# Mutating a minibinder against the ribonuclease P protein

Target, the ribonuclease P protein component from Eubacteriales: MSEFITLKDNRDFSRLYRRGKSFVSPVLVTYVIKNKSDNLRFGITTGKKVGKAVKRTRARRVIRAAYYQLYNDLKPGYDFVFVARSKTPFVKSQKVYDAMKNHLESAGVLKK

Starting binder, a 71-residue miniprotein: QYVYDPGLSPELQALAKRFFEELERMPDEPDPDDPEGPDGGSRELSDEAADALNRLVDGIEAYFEAKEAAQ

Structure prediction before any mutation:
């Protein structure tokens, strides 16, 4: 888990929001942009409309689980921001995985 | 699902601009509620930024729903 590279600064998140491709579904928003390295980096965004702290924690956990399951299928050199929506903590984790996979397929960043 | 391009309409551009304005006011700090700590890669939006993002996302969905209904 510590080997996954995360976005560290608001500037990195802002670049995704301003310049990235975005994909919207009821349970997840995904932003994707090509970076200048061979690394994969990700960030997660929540807000109080997702719910109280325990619901925000679940939202982050299901998003991370989906990303970790897809990690080895990703082409190198992309940054991602995943945004939890109000439904995210209330759906089965498989629905978040399916939404993320569909967004990444549409972005053309899956190896197959 | 919907692919967002900020140039799709003046209405979506205005919603995105409001979101960007609220982002600029936020402190550059990791989410304090994330048990993974500062390396977890999470941010909690301010109430104002979260409201602005929700309006943008709702606008994106409405834009594509209206486009589909017009076909």
């Amino acid at each position: 888990m510590s080997e996954f590279i995360t976005l560290k600064d608001n500037r990195d998140f802002s670049r995704l929001y301003r310049r990235g491709k975005s994909f919207v579904s009821p349970v997840l928003v995904t932003y994707v942009i090509k970076n200048k390295s061979d690394n994969l980096r990700f960030g997660i965004t929540t807000g109080k409309k997702v719910g109280k702290a325990v619901k925000r924690t679940r939202a982050r956990r299901v998003i991370r689980a989906a990303y970790y399951q897809l990690y080895n299928d990703l082409k190198p050199g992309y940054d991602f921001v995943f945004v939890a929506r109000s439904k995210t903590p209330f759906v089965k984790s498989q629905k978040v995985y399916d939404a993320m996979k569909n967004h990444l397929e549409s972005a053309g960043v899956l190896k197959k | 699902q919907y692919v967002y391009d900020p140039g799709l309409s003046p209405e979506l551009q205005a919603l995105a601009k409001r979101f960007f304005e609220e982002l600029e006011r936020m402190p550059d700090e990791p989410d304090p509620d994330d048990p993974e700590g500062p390396d977890g890669g999470s941010r909690e939006l301010s109430d104002e930024a979260a409201d602005a993002l929700n309006r943008l996302v709702d606008g994106i969905e409405a834009y594509f729903e209206a486009k589909e209904a017009a076909q």

The site on the target combined exposed strand edges, a partly aromatic helix surface and many basic side chains. The binder's first strand paired through Y2 and Y4 with target V24 and S22, while its segment from G41 to L45 made backbone hydrogen bonds with target I44 and T46. In the binder's first helix, F19, F20 and L23 gathered around target Y17. An acidic binder loop faced target R56, R60 and R64, and the second helix reached target V24 and R85.

All structures and binding effects described here were computed, not measured. Each step mutated the template, meaning the best design up to that point.

## Step 1: M26L+G41S

The loop mutations M26L+G41S gave a much lower predicted affinity and were discarded. Binder residue 26 only grazed target N10, whether methionine or leucine. Binder S41 kept glycine's backbone bond to target I44 and added contacts with target T6 and L7. These contacts did not explain the decline.

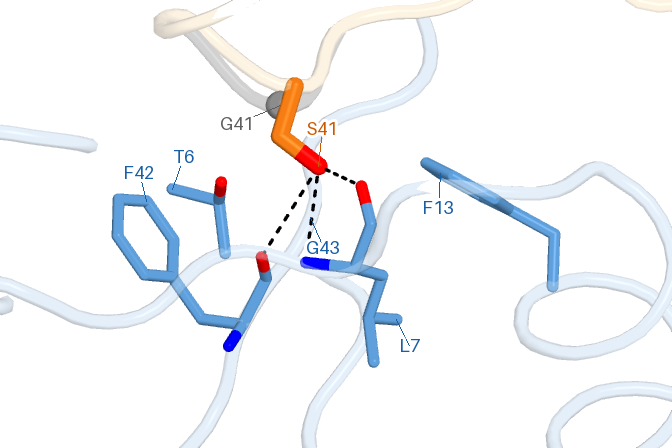
G41S beside target T6, L7 and F13, with the old side chain gray, the new one orange and target residues blue. Only one of the repeated predictions is pictured each time, with dashes for its possible hydrogen bonds; a bond that most other predictions lack is treated as absent in the text.

## Step 2: L23G+G40H

With L23G+G40H, predicted affinity was far lower, and the template stood. Binder L23 had rested against target Y17, and the backbone of G40 had bonded to target R64. The mutant could not be placed reliably on the target. Glycine may have weakened the helix and its packing, or histidine may have strained the loop.

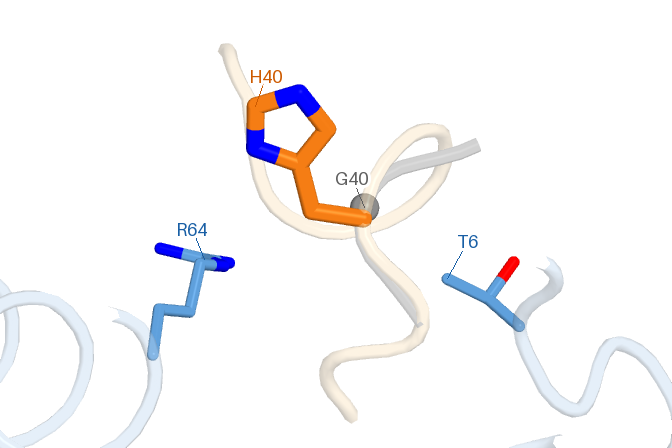
G40H with target T6 and R64.

## Step 3: F20G+R43T

F20G+R43T sharply lowered predicted affinity and was rejected. Binder F20 had covered target Y17 and R18, while R43, in the second strand, had lain against target F13 and hydrogen-bonded to K8 and N10. No dependable binding arrangement emerged, so the loss of these large side chains' contacts was only a plausible cause.

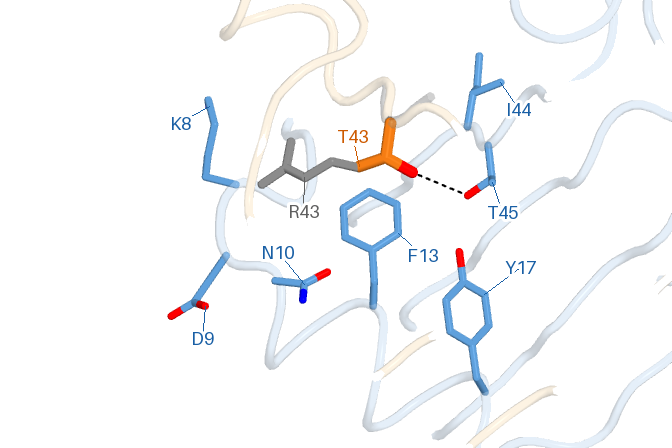
R43T among target K8, N10, F13 and I44.

## Step 4: N54Q

N54Q, in the second helix, raised predicted affinity and entered the template. Asparagine had scarcely reached target K49, whereas glutamine, one methylene longer, packed against it. Binder D47 also met target K48, although D58 lost its salt bridge to target R85. Closer contact with the lysines apparently outweighed that loss.

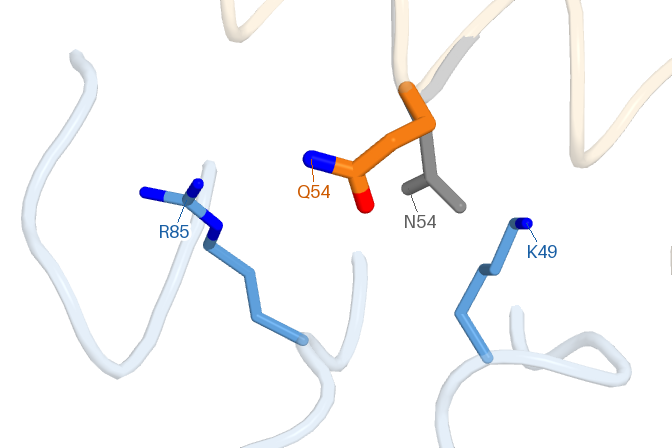
N54Q with target K49 and R85.

## Step 5: D28Q+G41S+S42G+R43Y

Predicted affinity fell far below the template's with D28Q+G41S+S42G+R43Y, and none was kept. Binder Q28 only brushed target D9 and N10, and G42 had no stable partner. Binder Y43 packed against target N10 and F13, but positions 41 and 43 lost their backbone pairing with the target strand. Salt bridges from binder D31 and D33 also vanished, suggesting that strand and loop had loosened together.

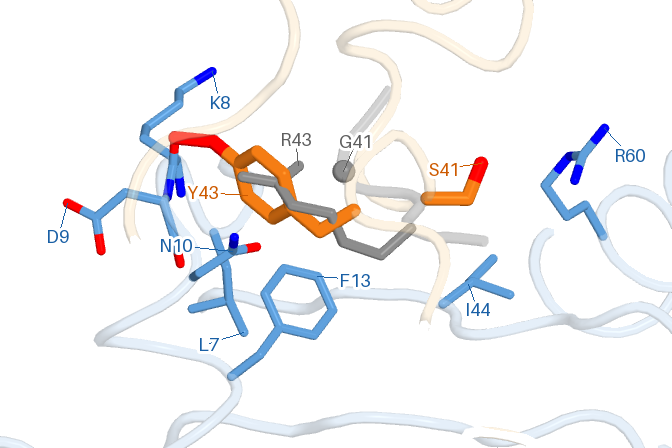
R43Y and G41S near target N10, F13 and I44.

## Step 6: L45T

L45T, just beyond the second strand, made predicted affinity much lower and was dropped. The binder's new threonine preserved the backbone bond to target T46 but lost leucine's packing against target T45. A short, polar, beta-branched side chain probably filled this space poorly.

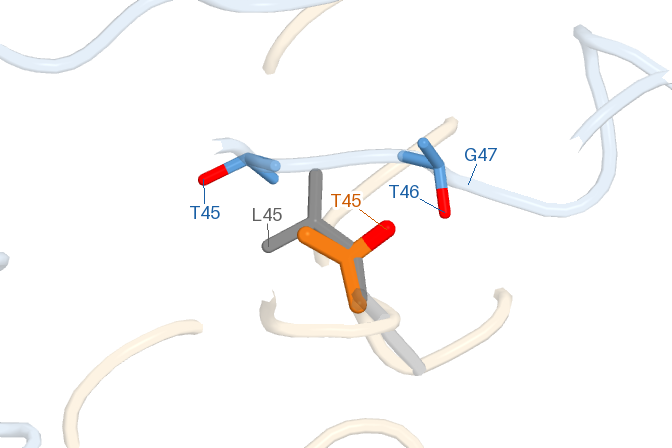
Binder L45T beside target T45, T46 and G47.

## Step 7: G40Q

The loop mutation G40Q lowered predicted affinity, leaving the template unchanged. The backbone bond to target R64 survived, but binder E36 no longer lay against that arginine, and D39 lost its salt bridge to target K8. Glycine may have permitted a loop shape that positioned these neighbors.

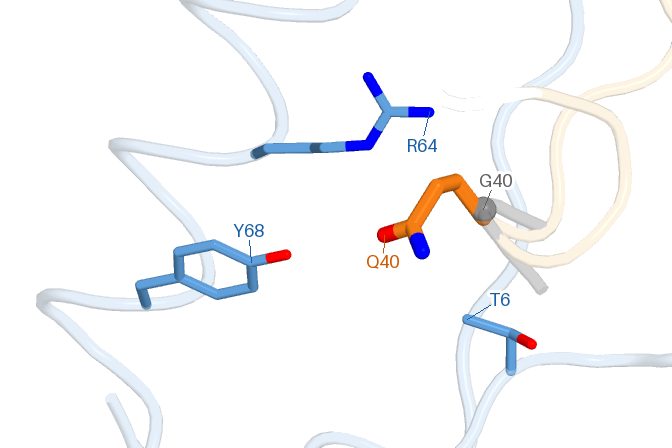
G40Q with target T6, R64 and Y68.

## Step 8: F20W+E36G+R43Y+E44L

F20W+E36G+R43Y+E44L had much lower predicted affinity and was set aside. Binder W20 still covered target Y17 and R18, and Y43 maintained the strand pairing. Binder L44 exchanged a salt bridge to target R56 for wider packing, while G36 gave up glutamate's contact with target R64. No single mutation could be blamed.

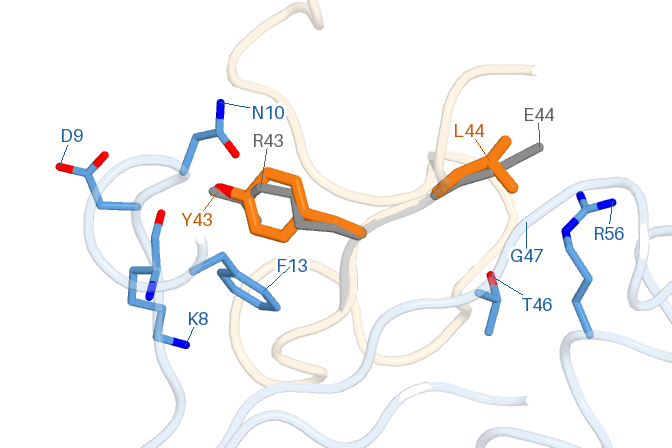
R43Y and E44L with target N10, F13, G47 and R56.

## Step 9: E44L

On its own, E44L gave higher predicted affinity and was adopted. This second-strand leucine could not form glutamate's salt bridge, but it still lay along target R56 and also touched target G47. Binder D33 gained contact with target A53. Nonpolar packing seemed to suit position 44, so the decline in step 8 probably arose from the other mutations or their combination.

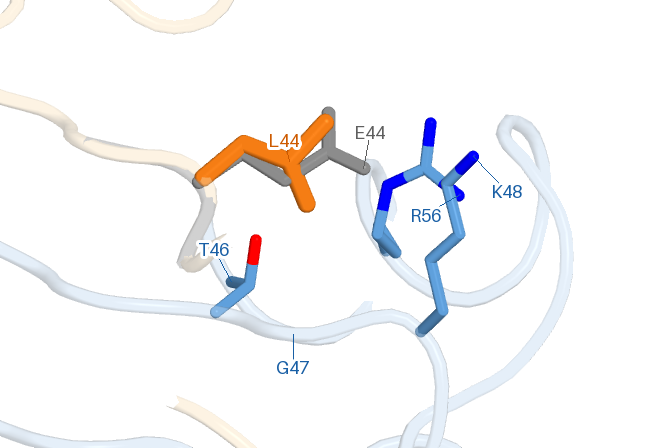
E44L beside target G47, K48 and R56.

## Step 10: D5E+R43Y+V57I+D58E

Predicted affinity rose with D5E+R43Y+V57I+D58E, which became the template. In a binder loop, E5 formed a salt bridge to target K21 that the shorter aspartate had lacked. Binder Y43 retained the strand pairing and spread across target D9, N10 and F13. In the second helix, I57 settled against target V29, while E58 found no lasting partner. Several of these changes could have contributed.

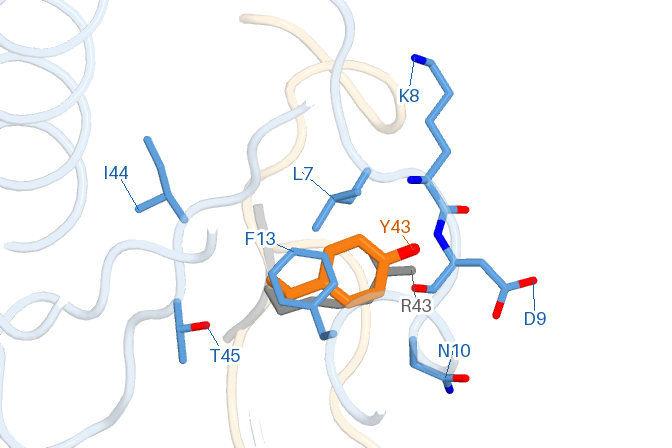
R43Y among target K8, D9, N10 and F13.

## Step 11: D28S+Y43R

D28S+Y43R left predicted affinity about the same, so the template was retained. Binder S28 added a side-chain hydrogen bond to target N10. Like tyrosine, binder R43 lay against target F13 and paired with the target strand. Either large residue appeared workable, although the two mutations might have offset each other.

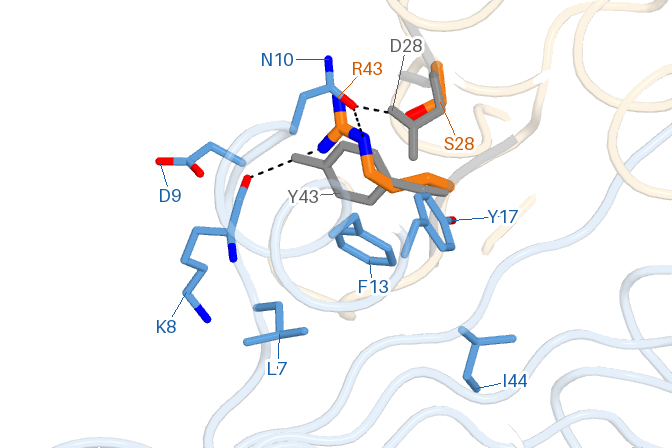
Y43R and D28S with target K8, N10 and F13.

## Step 12: K17E+D28P

K17E+D28P produced higher predicted affinity and was carried forward. Binder position 17, in the first helix, had no persistent target contact before or after. Binder P28 preserved the backbone bond to target N10, and P6 newly met target R19. The contacts offered little explanation, but proline might have stiffened the loop, or glutamate might have better suited the target's positive charge.

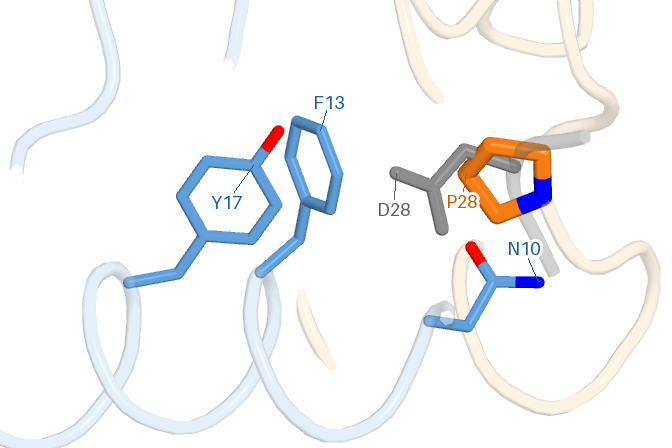
D28P near target N10, F13 and Y17.

## Step 13: Y4F+Y43D+L45V+D51F

A large fall in predicted affinity followed Y4F+Y43D+L45V+D51F, and the set was rejected. Binder F4 stayed paired with target S22, but D43 and V45 both lost their backbone bonds to target T46, and valine no longer packed against target T45. In the second helix, F51 forfeited aspartate's salt bridges to target K48 and K49. Lost pairing, packing and charge attraction may all have mattered.

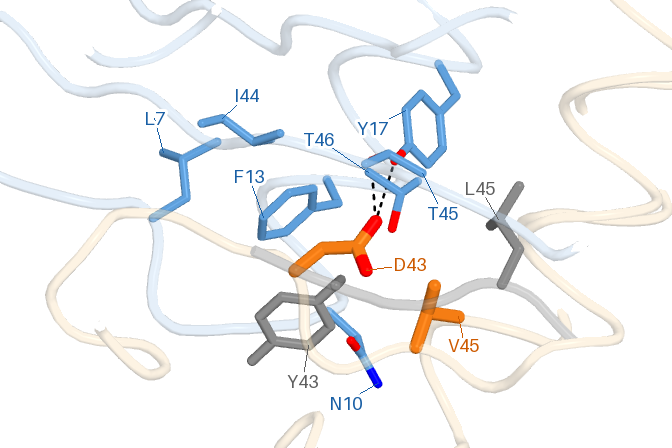
Y43D and L45V with target F13, I44, T45 and T46.

## Step 14: E5D+F20M+P28V+Q54E

For E5D+F20M+P28V+Q54E, predicted affinity was lower, and the template stayed. Binder D5 touched target K21 without the salt bridge, and E54 left target K49 for a salt bridge with R85. Binder M20 and V28 added contacts with target S14 and F13, respectively. These gains apparently did not make up for the losses.

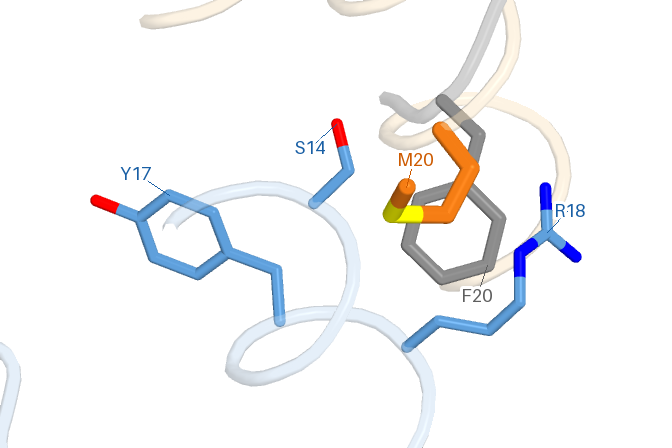
F20M beside target S14, Y17 and R18.

## Step 15: E5D+G41S

E5D+G41S reduced predicted affinity and was not kept. Shortening binder residue 5 again removed the salt bridge to target K21, while S41 again contacted target T6 and L7. Every design containing S41 had fared worse, suggesting that glycine fitted the entry to the strand better, though that mutation was never tested alone.

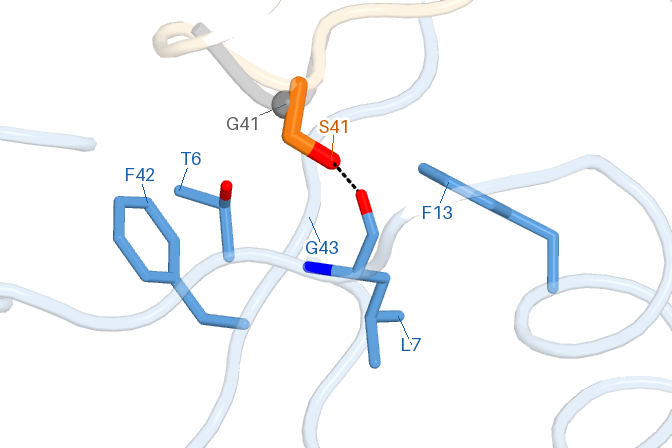
G41S with target T6, L7 and F42.

## Step 16: L45F

Predicted affinity was lower with L45F, so leucine remained. Phenylalanine kept the contacts with target T45 and T46 and also reached target Y17 and V83, but binder E61 lost its packing against target V24. The ring may have nudged the second helix aside. Together with the threonine and valine variants, this suggested that leucine's size and shape fitted best.

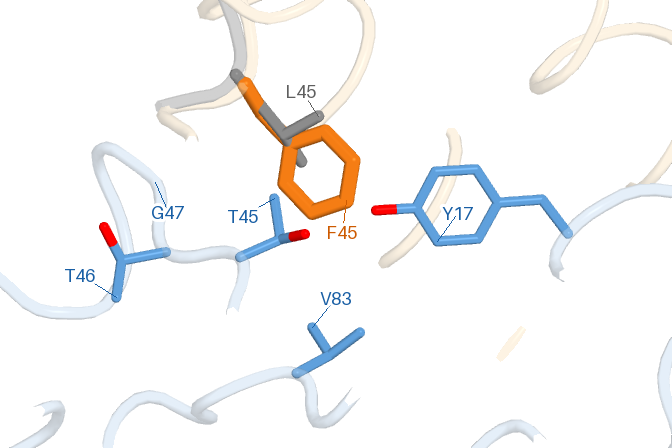
L45F among target Y17, T45, T46 and V83.

## Step 17: D33L

D33L, in the acidic loop, led to lower predicted affinity and was discarded. Leucine retained the contact with target A53 and the backbone bond to target R60, but lost the salt bridge to target R56. Unlike binder position 44, which faced the same arginine, this position appeared to need its charge.

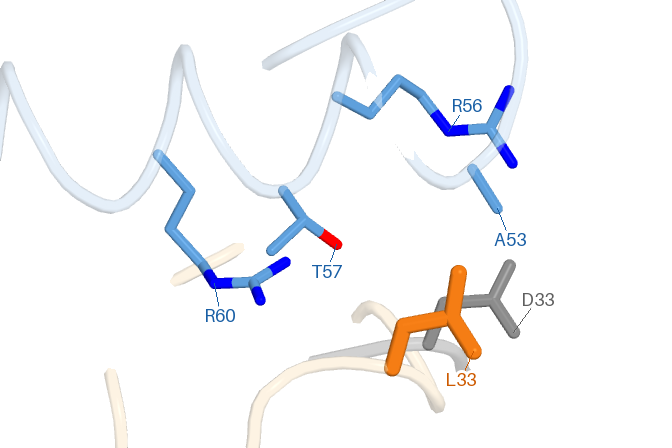
D33L with target A53, R56 and R60.

## The final design

The best design overall was the template from step 12: QYVYEPGLSPELQALAERFFEELERMPPEPDPDDPEGPDGGSYLLSDEAADALQRLIEGIEAYFEAKEAAQ

It carried D5E+K17E+D28P+R43Y+E44L+N54Q+V57I+D58E. Its predicted affinity was much higher than that of the starting binder, and its interface was modelled with confidence.

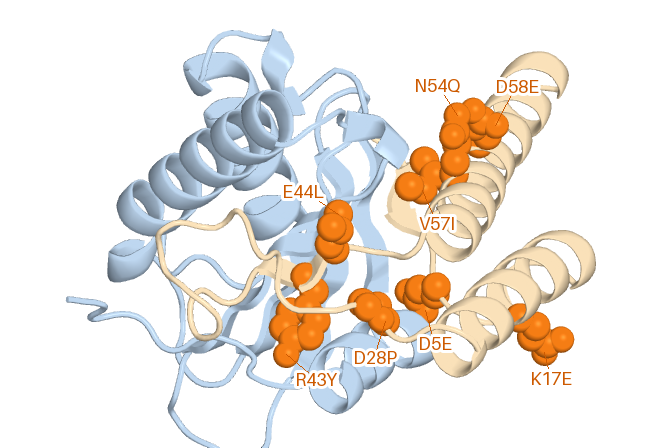
The final complex, with the target pale blue, the binder pale orange and side chains that differ from the start as orange spheres.

## What the predictions favored

The predictions favored a binder that paired with both target strand edges, at S22 and V24 and at I44 and T46. Along the latter, the preferred binder residues were glycine at 40 and probably 41, tyrosine or arginine at 43 against target F13, and leucine at 44 and 45. Bulky nonpolar side chains at binder positions 19, 20 and 23 covered target Y17.

Around this core, the best design matched target arginines with aspartates at binder positions 31, 33 and 34, and target lysines with E5 and D51. Reach also seemed to count: glutamine outperformed asparagine at binder position 54, and the longer E5 and I57 gained contacts, although their effects were not isolated.

The predictions disfavored threonine or phenylalanine at binder position 45, glutamine at 40 and leucine at 33, along with combinations that put glycine in the first helix or disrupted strand pairing. Extra contacts alone did not ensure higher predicted affinity.